Client: Which surface of the target, a RES domain-containing protein from Actinomycetes, does this 64-residue minibinder cover?

Target sequence: MRVYRVHPWVEGADSRAPYGALFVPPGQGSGRWDNPDLYTLRYFSTTSVGAVAETYGSLARWSEGMLRVPHNAEAVAALSTYEIPDSSRLADLADPNVLLRLGVHRVTHIVERNKRRTQRLAANIHDSGEWDGITWWSYYHPSVTLVATWLDDEVTHVDTSALSIGGDTVQQAAQLIVREIRRGRMRREPH

Starting binder sequence: SKEVEELGPLEDHEDNYFPFAAVDEDGNIVRYSLSPDGDDEDDDIVVVFAYYPSEDRVYRVIFR

Backbone model:
Amino acid sequence: MRVYRVHPWVEGADSRAPYGALFVPPGQGSGRWDNPDLYTLRYFSTTSVGAVAETYGSLARWSEGMLRVPHNAEAVAALSTYEIPDSSRLADLADPNVLLRLGVHRVTHIVERNKRRTQRLAANIHDSGEWDGITWWSYYHPSVTLVATWLDDEVTHVDTSALSIGGDTVQQAAQLIVREIRRGRMRREPH
Amino acid sequence: SKEVEELGPLEDHEDNYFPFAAVDEDGNIVRYSLSPDGDDEDDDIVVVFAYYPSEDRVYRVIFR
């Protein structure tokens, strides 16, 4: 299955080094499903538009500045495409039958802000041995499906392209979650 | 140039998520997220929350 992520990128970087498409930063633990003592976790969206929406959804207004990467003028915000095996077993937390099997009695526990509860649920899903990851929905829009997986070598990098504020993916993501985009200085007015 | 404000340990920032990484000028890996409280009127300013796992400290950083 194809999945997508926005990340800082330097063209030509080793894929598993900083600014590479498969780099997993050390110090996990702040993510909704993170358990660094049990696994390393990779986060994606099932759509390119969803990946951009999830990444920048916390910003009320979008601008060229949001695409900048701190500390490295040669790095850019980029969209990468990946393949995860179609045989991957993903616990779908939008499925009431899956929630029942996991003992989740309130759907609000999936999107709650208290990460201890969501991280405990992820630990239980992982420790069951039945799953390779989790699917759920974005806070920013219910049509955006998210994937978290503790697979590593099975995740294949397909392609990377730099984002631009005027690019179709960024524009479509802004429309999806109703974000105003400020005009960039490099835009040419049509004649 | 950058301006830095220490905001304390990660547990005081339970709503924050640090999806990105960069390498700072000292070679340290820092996790960061974009701050919603940035200067909305200046496209040249980037405001981030930066988390340093090695010291368990969150900073607010302004990049001009």
């Amino acid at each position: 299955m194809r999945v997508y992520r926005v990340h800082p990128w330097v063209e030509g970087a080793d894929s598993r080094a900083p600014y590479g498409a498969l780099f997993v930063p050390p110090g996990q633990g702040s993510g909704r499903w993170d358990n660094p003592d049990l696994y390393t976790l990779r986060y994606f969206s099932t759509t390119s538009v969803g990946a951009v929406a999830e990444t920048y959804g916390s910003l009320a207004r979008w601008s060229e500045g949001m695409l900048r990467v701190p500390h490295n003028a040669e790095a850019v915000a980029a969209l990468s495409t990946y393949e995860i095996p179609d045989s991957s077993r993903l616990a779908d937390l939008a499925d009431p039958n899956v929630l029942l099997r996991l003992g989740v009695h309130r759907v609000t526990h999936i999107v709650e802000r208290n990460k201890r509860r969501t991280q405990r649920l992820a630990a239980n899903i992982h420790d069951s041995g039945e799953w390779d990851g989790i699917t759920w929905w974005s806070y920013y829009h219910p049509s955006v499906t998210l994937v978290a997986t503790w697979l590593d070598d099975e995740v294949t990098h397909v392609d990377t392209s730099a984002l631009s504020i005027g690019g179709d993916t960024v524009q479509q993501a802004a429309q999806l979650i109703v974000r105003e985009i400020r005009r960039g200085r490099m835009r040419r007015e049509p004649h | 140039s950058k301006e830095v404000e220490e905001l304390g340990p990660l547990e005081d920032h339970e709503d924050n998520y640090f999806p990105f990484a960069a390498v700072d000028e000292d070679g340290n890996i820092v996790r960061y997220s974009l701050s919603p409280d940035g200067d909305d009127e200046d496209d040249d300013i980037v405001v981030v929350f930066a988390y340093y796992p090695s010291e368990d400290r969150v900073y607010r950083v302004i990049f001009r």

Consultant: It covers a broad patch made mostly of loops. The binder's strands lie against prolines and other ring-bearing target residues, including P8, Y19, P25, Y56, P70 and H71, while its loops reach the target's S30 and basic residues such as R68, K115 and R182. Every structure and outcome we discuss is a computed prediction, and none comes from a laboratory measurement.

Client: What does Y17->D + D40->S do in the binder's loops?

Consultant: The pair is predicted to be beneficial, and this design becomes the incumbent, the best so far, on which subsequent replacements are made. Binder Y17 rests against target S30, whereas D17 hydrogen-bonds to it through the backbone. Binder S40 keeps a backbone hydrogen bond to target R182 but gives up the aspartate's salt bridge with R61. Binder N16 and F18 also lose backbone bonds to the target, and L34 loses touch with target M66. These contacts do not explain the gain, and neither replacement can be credited alone.

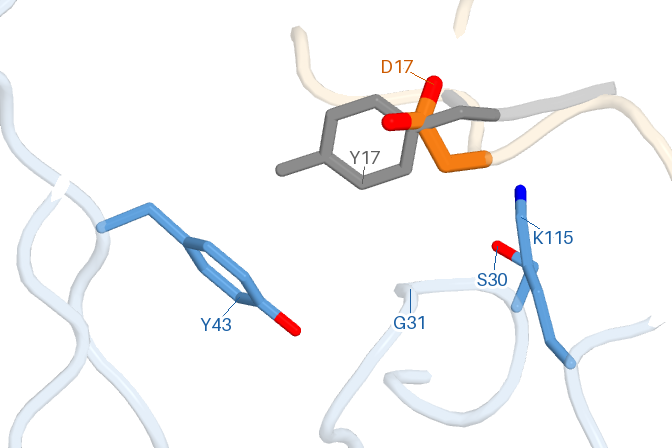
Y17->D near target S30, G31 and K115, with the old side chain gray, the new one orange and target residues blue. These views use one predicted model apiece and draw its polar contacts as dashes; the discussion ignores those that don't recur across predictions.

Client: How does L34->S fare, in the third strand?

Consultant: It is predicted to be damaging, so leucine stays. Binder L34 nestles against target Y56 and L59, while serine reaches only L59. Elsewhere, binder V23 loses its packing against target Y19, and hydrogen bonds shift or form around binder positions 16 to 18. A small polar side chain probably leaves the hydrophobic patch at Y56 poorly covered.

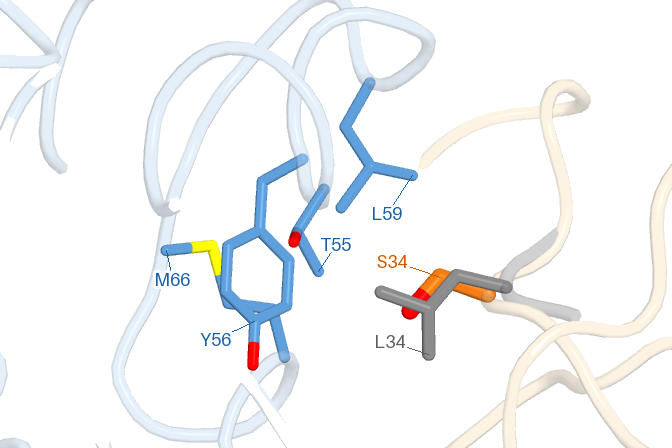
L34->S beside target T55, Y56, L59 and M66.

Client: And F20->Y, in the second strand?

Consultant: Predicted binding is essentially unchanged, and the incumbent keeps F20. The phenylalanine sits against target H7, P8 and T55. Tyrosine, with its added hydroxyl, still meets P8 and T55 and gains a hydrogen bond to T55, but loses H7. The polar gain and the packing loss may cancel.

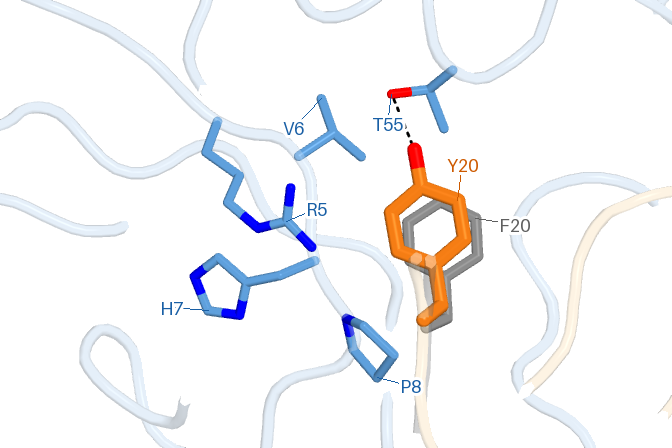
F20->Y among target R5, V6, H7, P8 and T55.

Client: What about Y32->L, in the third strand?

Consultant: That design ranks worse, so Y32 is retained. The tyrosine spans target P8 and P70, but leucine touches only P70. New contacts from binder A21 to target F23 and from binder V48 to target P70 do not compensate. Aromatic rings stack well on prolines, so losing the ring is a plausible cause.

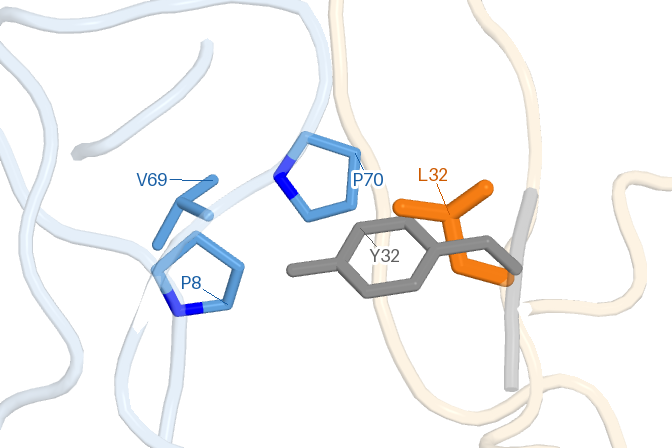
Y32->L with target P8, V69 and P70.

Client: What happens with the loop replacement N16->I?

Consultant: Predicted binding is improved, making this the new incumbent. Asparagine and isoleucine both merely graze target S30 and K115, and the changes appear next door. Binder D17 trades its backbone bond to target S30 for side-chain hydrogen bonds to S30 and the backbone of G31, while binder F18 regains its backbone bond to S30. Isoleucine, being branched close to the main chain, may favor a loop shape that positions these neighbors better.

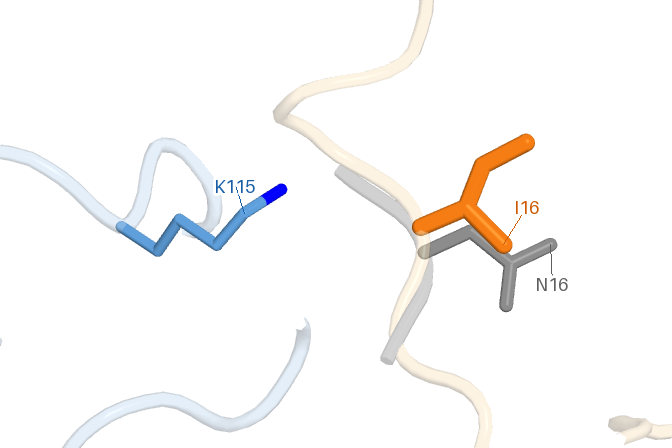
N16->I near target K115.

Client: How about E14->W + A22->F, in a loop and the second strand respectively?

Consultant: Together they are predicted to be neutral, and neither is carried forward. Binder position 14 exchanges a salt bridge with target R116 for tryptophan packing against R113 and N114. Position 22 shifts from target Y19 and P70 to P70 and H71. Binder D15 gains a salt bridge with target R113 and binder I29 reaches target P18 and F23, but binder D24 loses H71. The larger rings seem to redistribute contacts without net benefit, though one replacement could be masking the other.

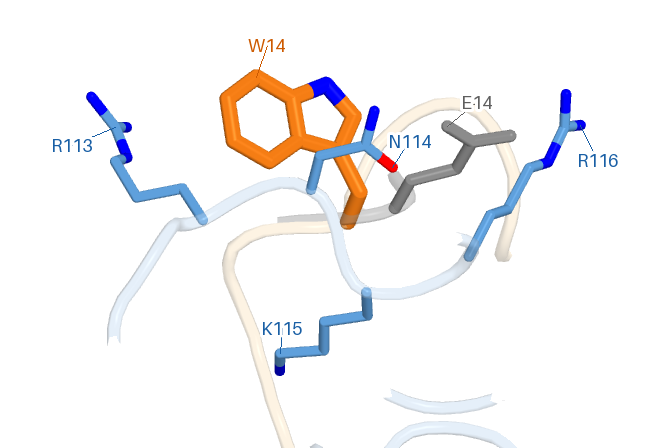
E14->W alongside target R113, N114, K115 and R116.

Client: What does G38->Y do in its loop?

Consultant: It is predicted to be tolerated, with no clear gain, so glycine remains. Glycine has no lasting contact here, whereas tyrosine lies against target L59, G65 and M66 and hydrogen-bonds to S63 and the M66 backbone. Binder D43 adds a backbone bond to target R68. The contacts do not explain the flat outcome, although fixing a flexible loop in place might carry an offsetting cost.

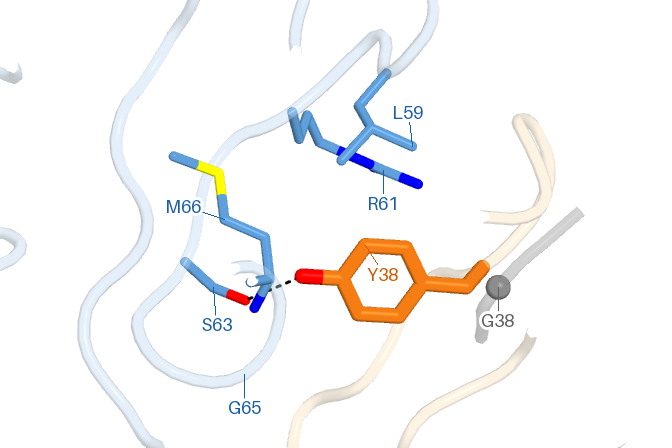
G38->Y with target L59, R61, S63, G65 and M66.

Client: And R31->N, in the third strand?

Consultant: It ranks about level with the incumbent, which keeps R31. Arginine hydrogen-bonds to the backbone of target P25 and P26 and leans on P25 and G27. The shorter asparagine retains only the P26 bond, suggesting that the long reach and positive charge are dispensable. Binder A21 gains target F23, while binder Y32 loses target P8, so losing P8 need not be costly in itself.

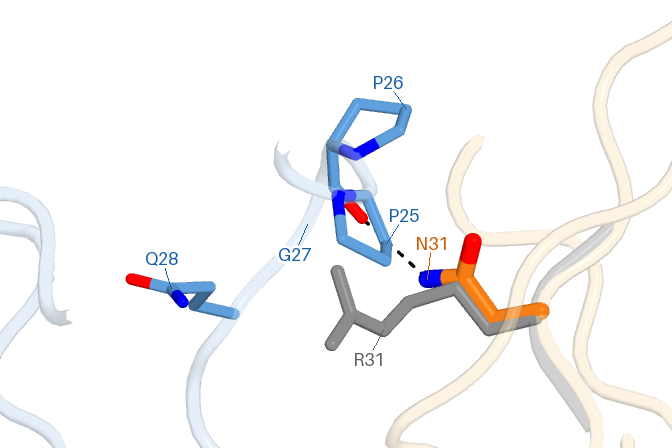
R31->N next to target P25, P26, G27 and Q28.

Client: What is the outcome of V46->L, in the fourth strand?

Consultant: It is predicted to stabilize the complex, and the design takes over as incumbent. Valine meets only target R68, while the longer leucine extends along R68, V69 and P70. Nearby, binder D43 settles against target S63 and forms backbone hydrogen bonds with S63 and G65, although binder Y32 loses P8. The extra reach probably fills space along this target loop and helps seat the adjoining binder loop.

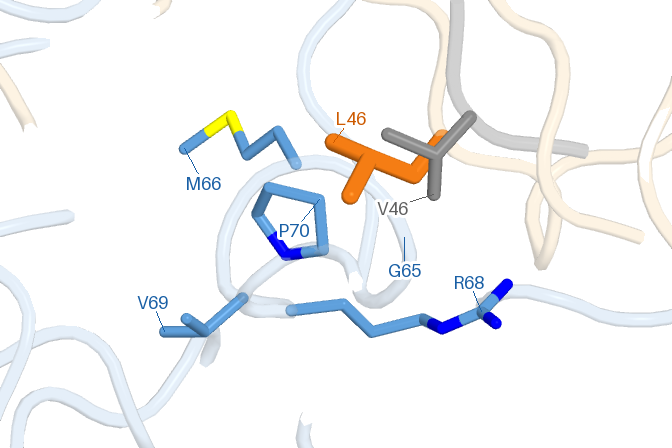
V46->L beside target G65, M66, R68, V69 and P70.

Client: How does D43->N fare in that binder loop?

Consultant: The replacement is predicted to be neutral, and D43 stays. Asparagine preserves the backbone bonds to target S63 and G65 and the packing against S63 and R182. It adds hydrogen bonds to R182 and the R183 backbone but loses G184, and binder I16 loses a backbone bond to target K115. The shared backbone contacts may matter more here than the negative charge.

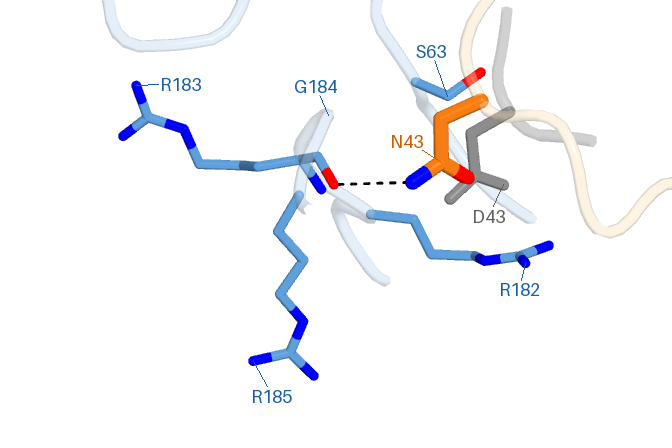
D43->N with target S63, R182, R183, G184 and R185.

Client: What about K2->T, in the first strand?

Consultant: Predicted binding is much the same, so the incumbent stands. Binder K2 only brushes target H71, and threonine makes no persistent contact. Binder D43 loses target G184 without evident cost. Position 2 appears peripheral.

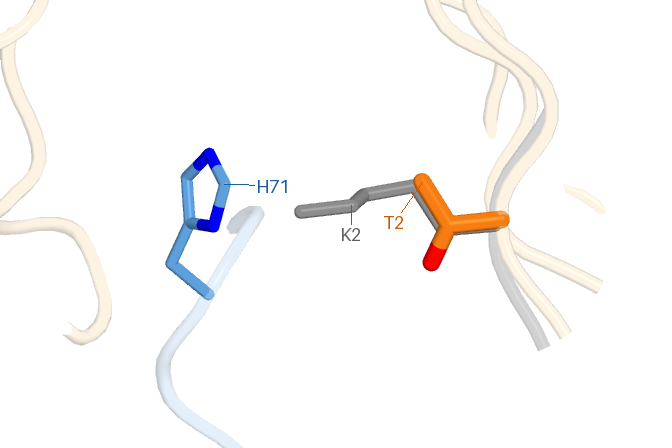
K2->T near target H71.

Client: And L34->F + G38->S, in the third strand and the following loop?

Consultant: This pair is predicted to be tolerated but no better, and is not adopted. Phenylalanine covers target Y56 and L59 as leucine does, adding a backbone hydrogen bond to S58. Binder G38 skims target R61 in the incumbent, while serine has no stable partner. Although the replacements are not separated, the outcome fits the idea that position 34 needs a sizeable hydrophobic side chain, either aliphatic or aromatic.

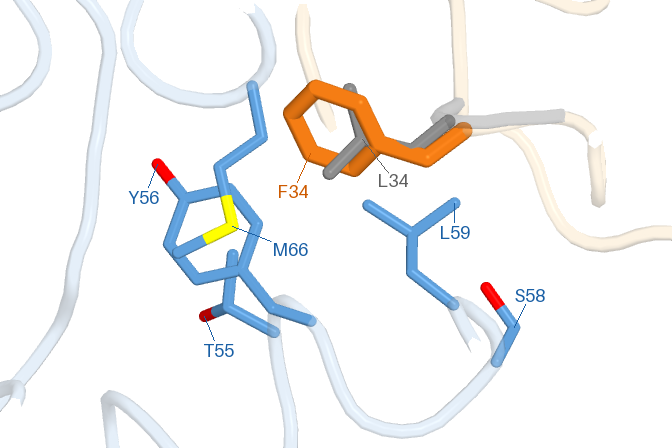
L34->F among target T55, Y56, S58, L59 and M66.

Client: What does the loop replacement D44->T do?

Consultant: It leaves predicted binding about where it is, and D44 is kept. Both residues hydrogen-bond to target R68 through their own backbone, which probably explains why the side chain makes little difference.

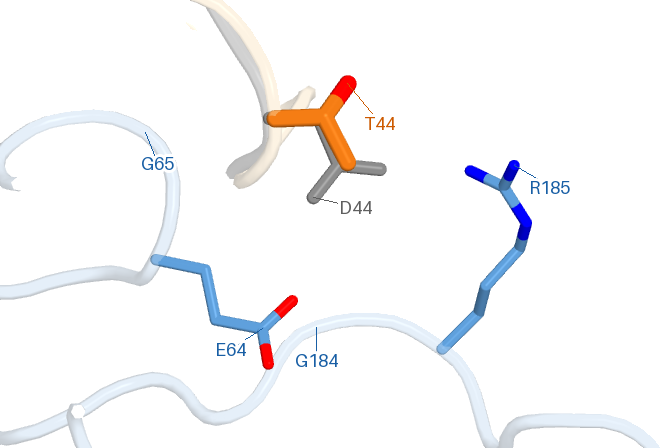
D44->T with target E64, G65, G184 and R185.

Client: How about E41->L, in the same loop?

Consultant: That is predicted to be neutral, and the incumbent is unchanged. Neither glutamate nor leucine holds a contact with the target, so the added hydrophobic surface presumably has nothing to bury against.

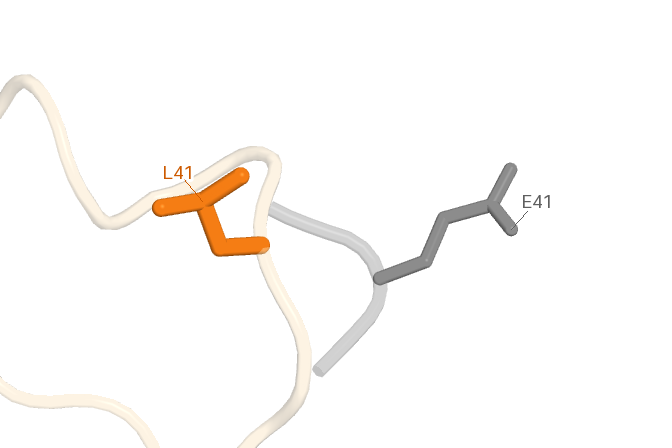
E41->L, with no target residue close enough to be drawn.

Client: What does G38->Y do on the present incumbent?

Consultant: It ranks about the same, so glycine stays. This time the glycine's glancing contact with target R61 gives way to a tyrosine with no sustained contact, and binder D43 loses target G184. Tyrosine thus brings no predicted benefit whether it is modelled on the target or off it, a reason to be wary of judging a loop replacement by contacts alone.

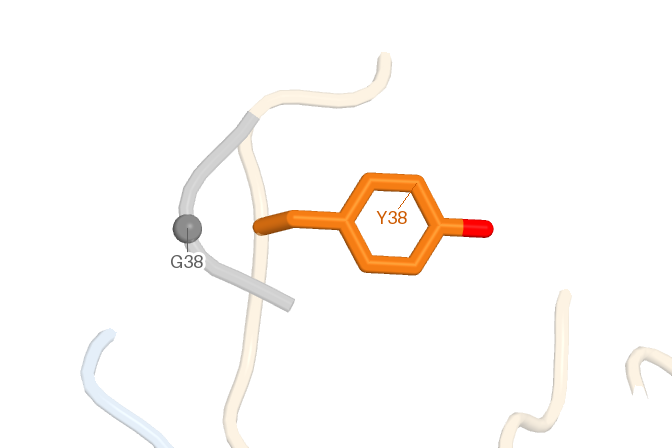
G38->Y, with no target residue near enough to be shown.

Client: Which design is best overall?

Consultant: The one carrying N16->I + Y17->D + D40->S + V46->L. It ranks far better than the starting binder, and its interface is predicted with confidence.

Its sequence: SKEVEELGPLEDHEDIDFPFAAVDEDGNIVRYSLSPDGDSEDDDILVVFAYYPSEDRVYRVIFR

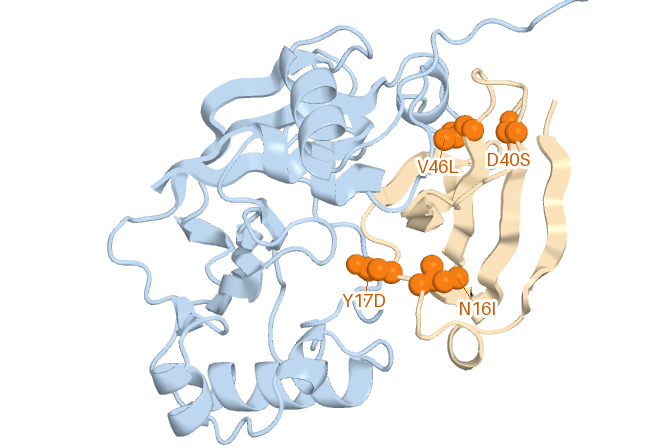
The whole final complex, with the target pale blue, the binder pale orange and side chains that differ from the start as orange spheres.

Client: So what does this target want from a binder?

Consultant: The predictions favor a hydrophobic strand face with hydrogen-bonding loops around it. On the binder's strands, that means leucine over valine at 46 to follow target R68 through P70, tyrosine over leucine at 32 against target P70, and leucine or possibly phenylalanine at 34 to cover target Y56 and L59. At binder position 20, either phenylalanine or tyrosine suits target P8 and T55.

In the loops, they favor isoleucine at 16 beside an aspartate at 17 that bonds to target S30 and G31, though the aspartate's benefit is not separated from that of serine at 40. Binder positions 43 and 44 supply backbone bonds to target S63, G65 and R68, and each accepts an uncharged polar substitute.

The predictions argue against a small polar residue at 34 and against giving up the ring at 32. They offer no reward for the extra bulk tried at 14 and 22 together or at 38, or for leucine at 41. Added hydrophobic reach appears most useful where it extends packing already in place, as at 46.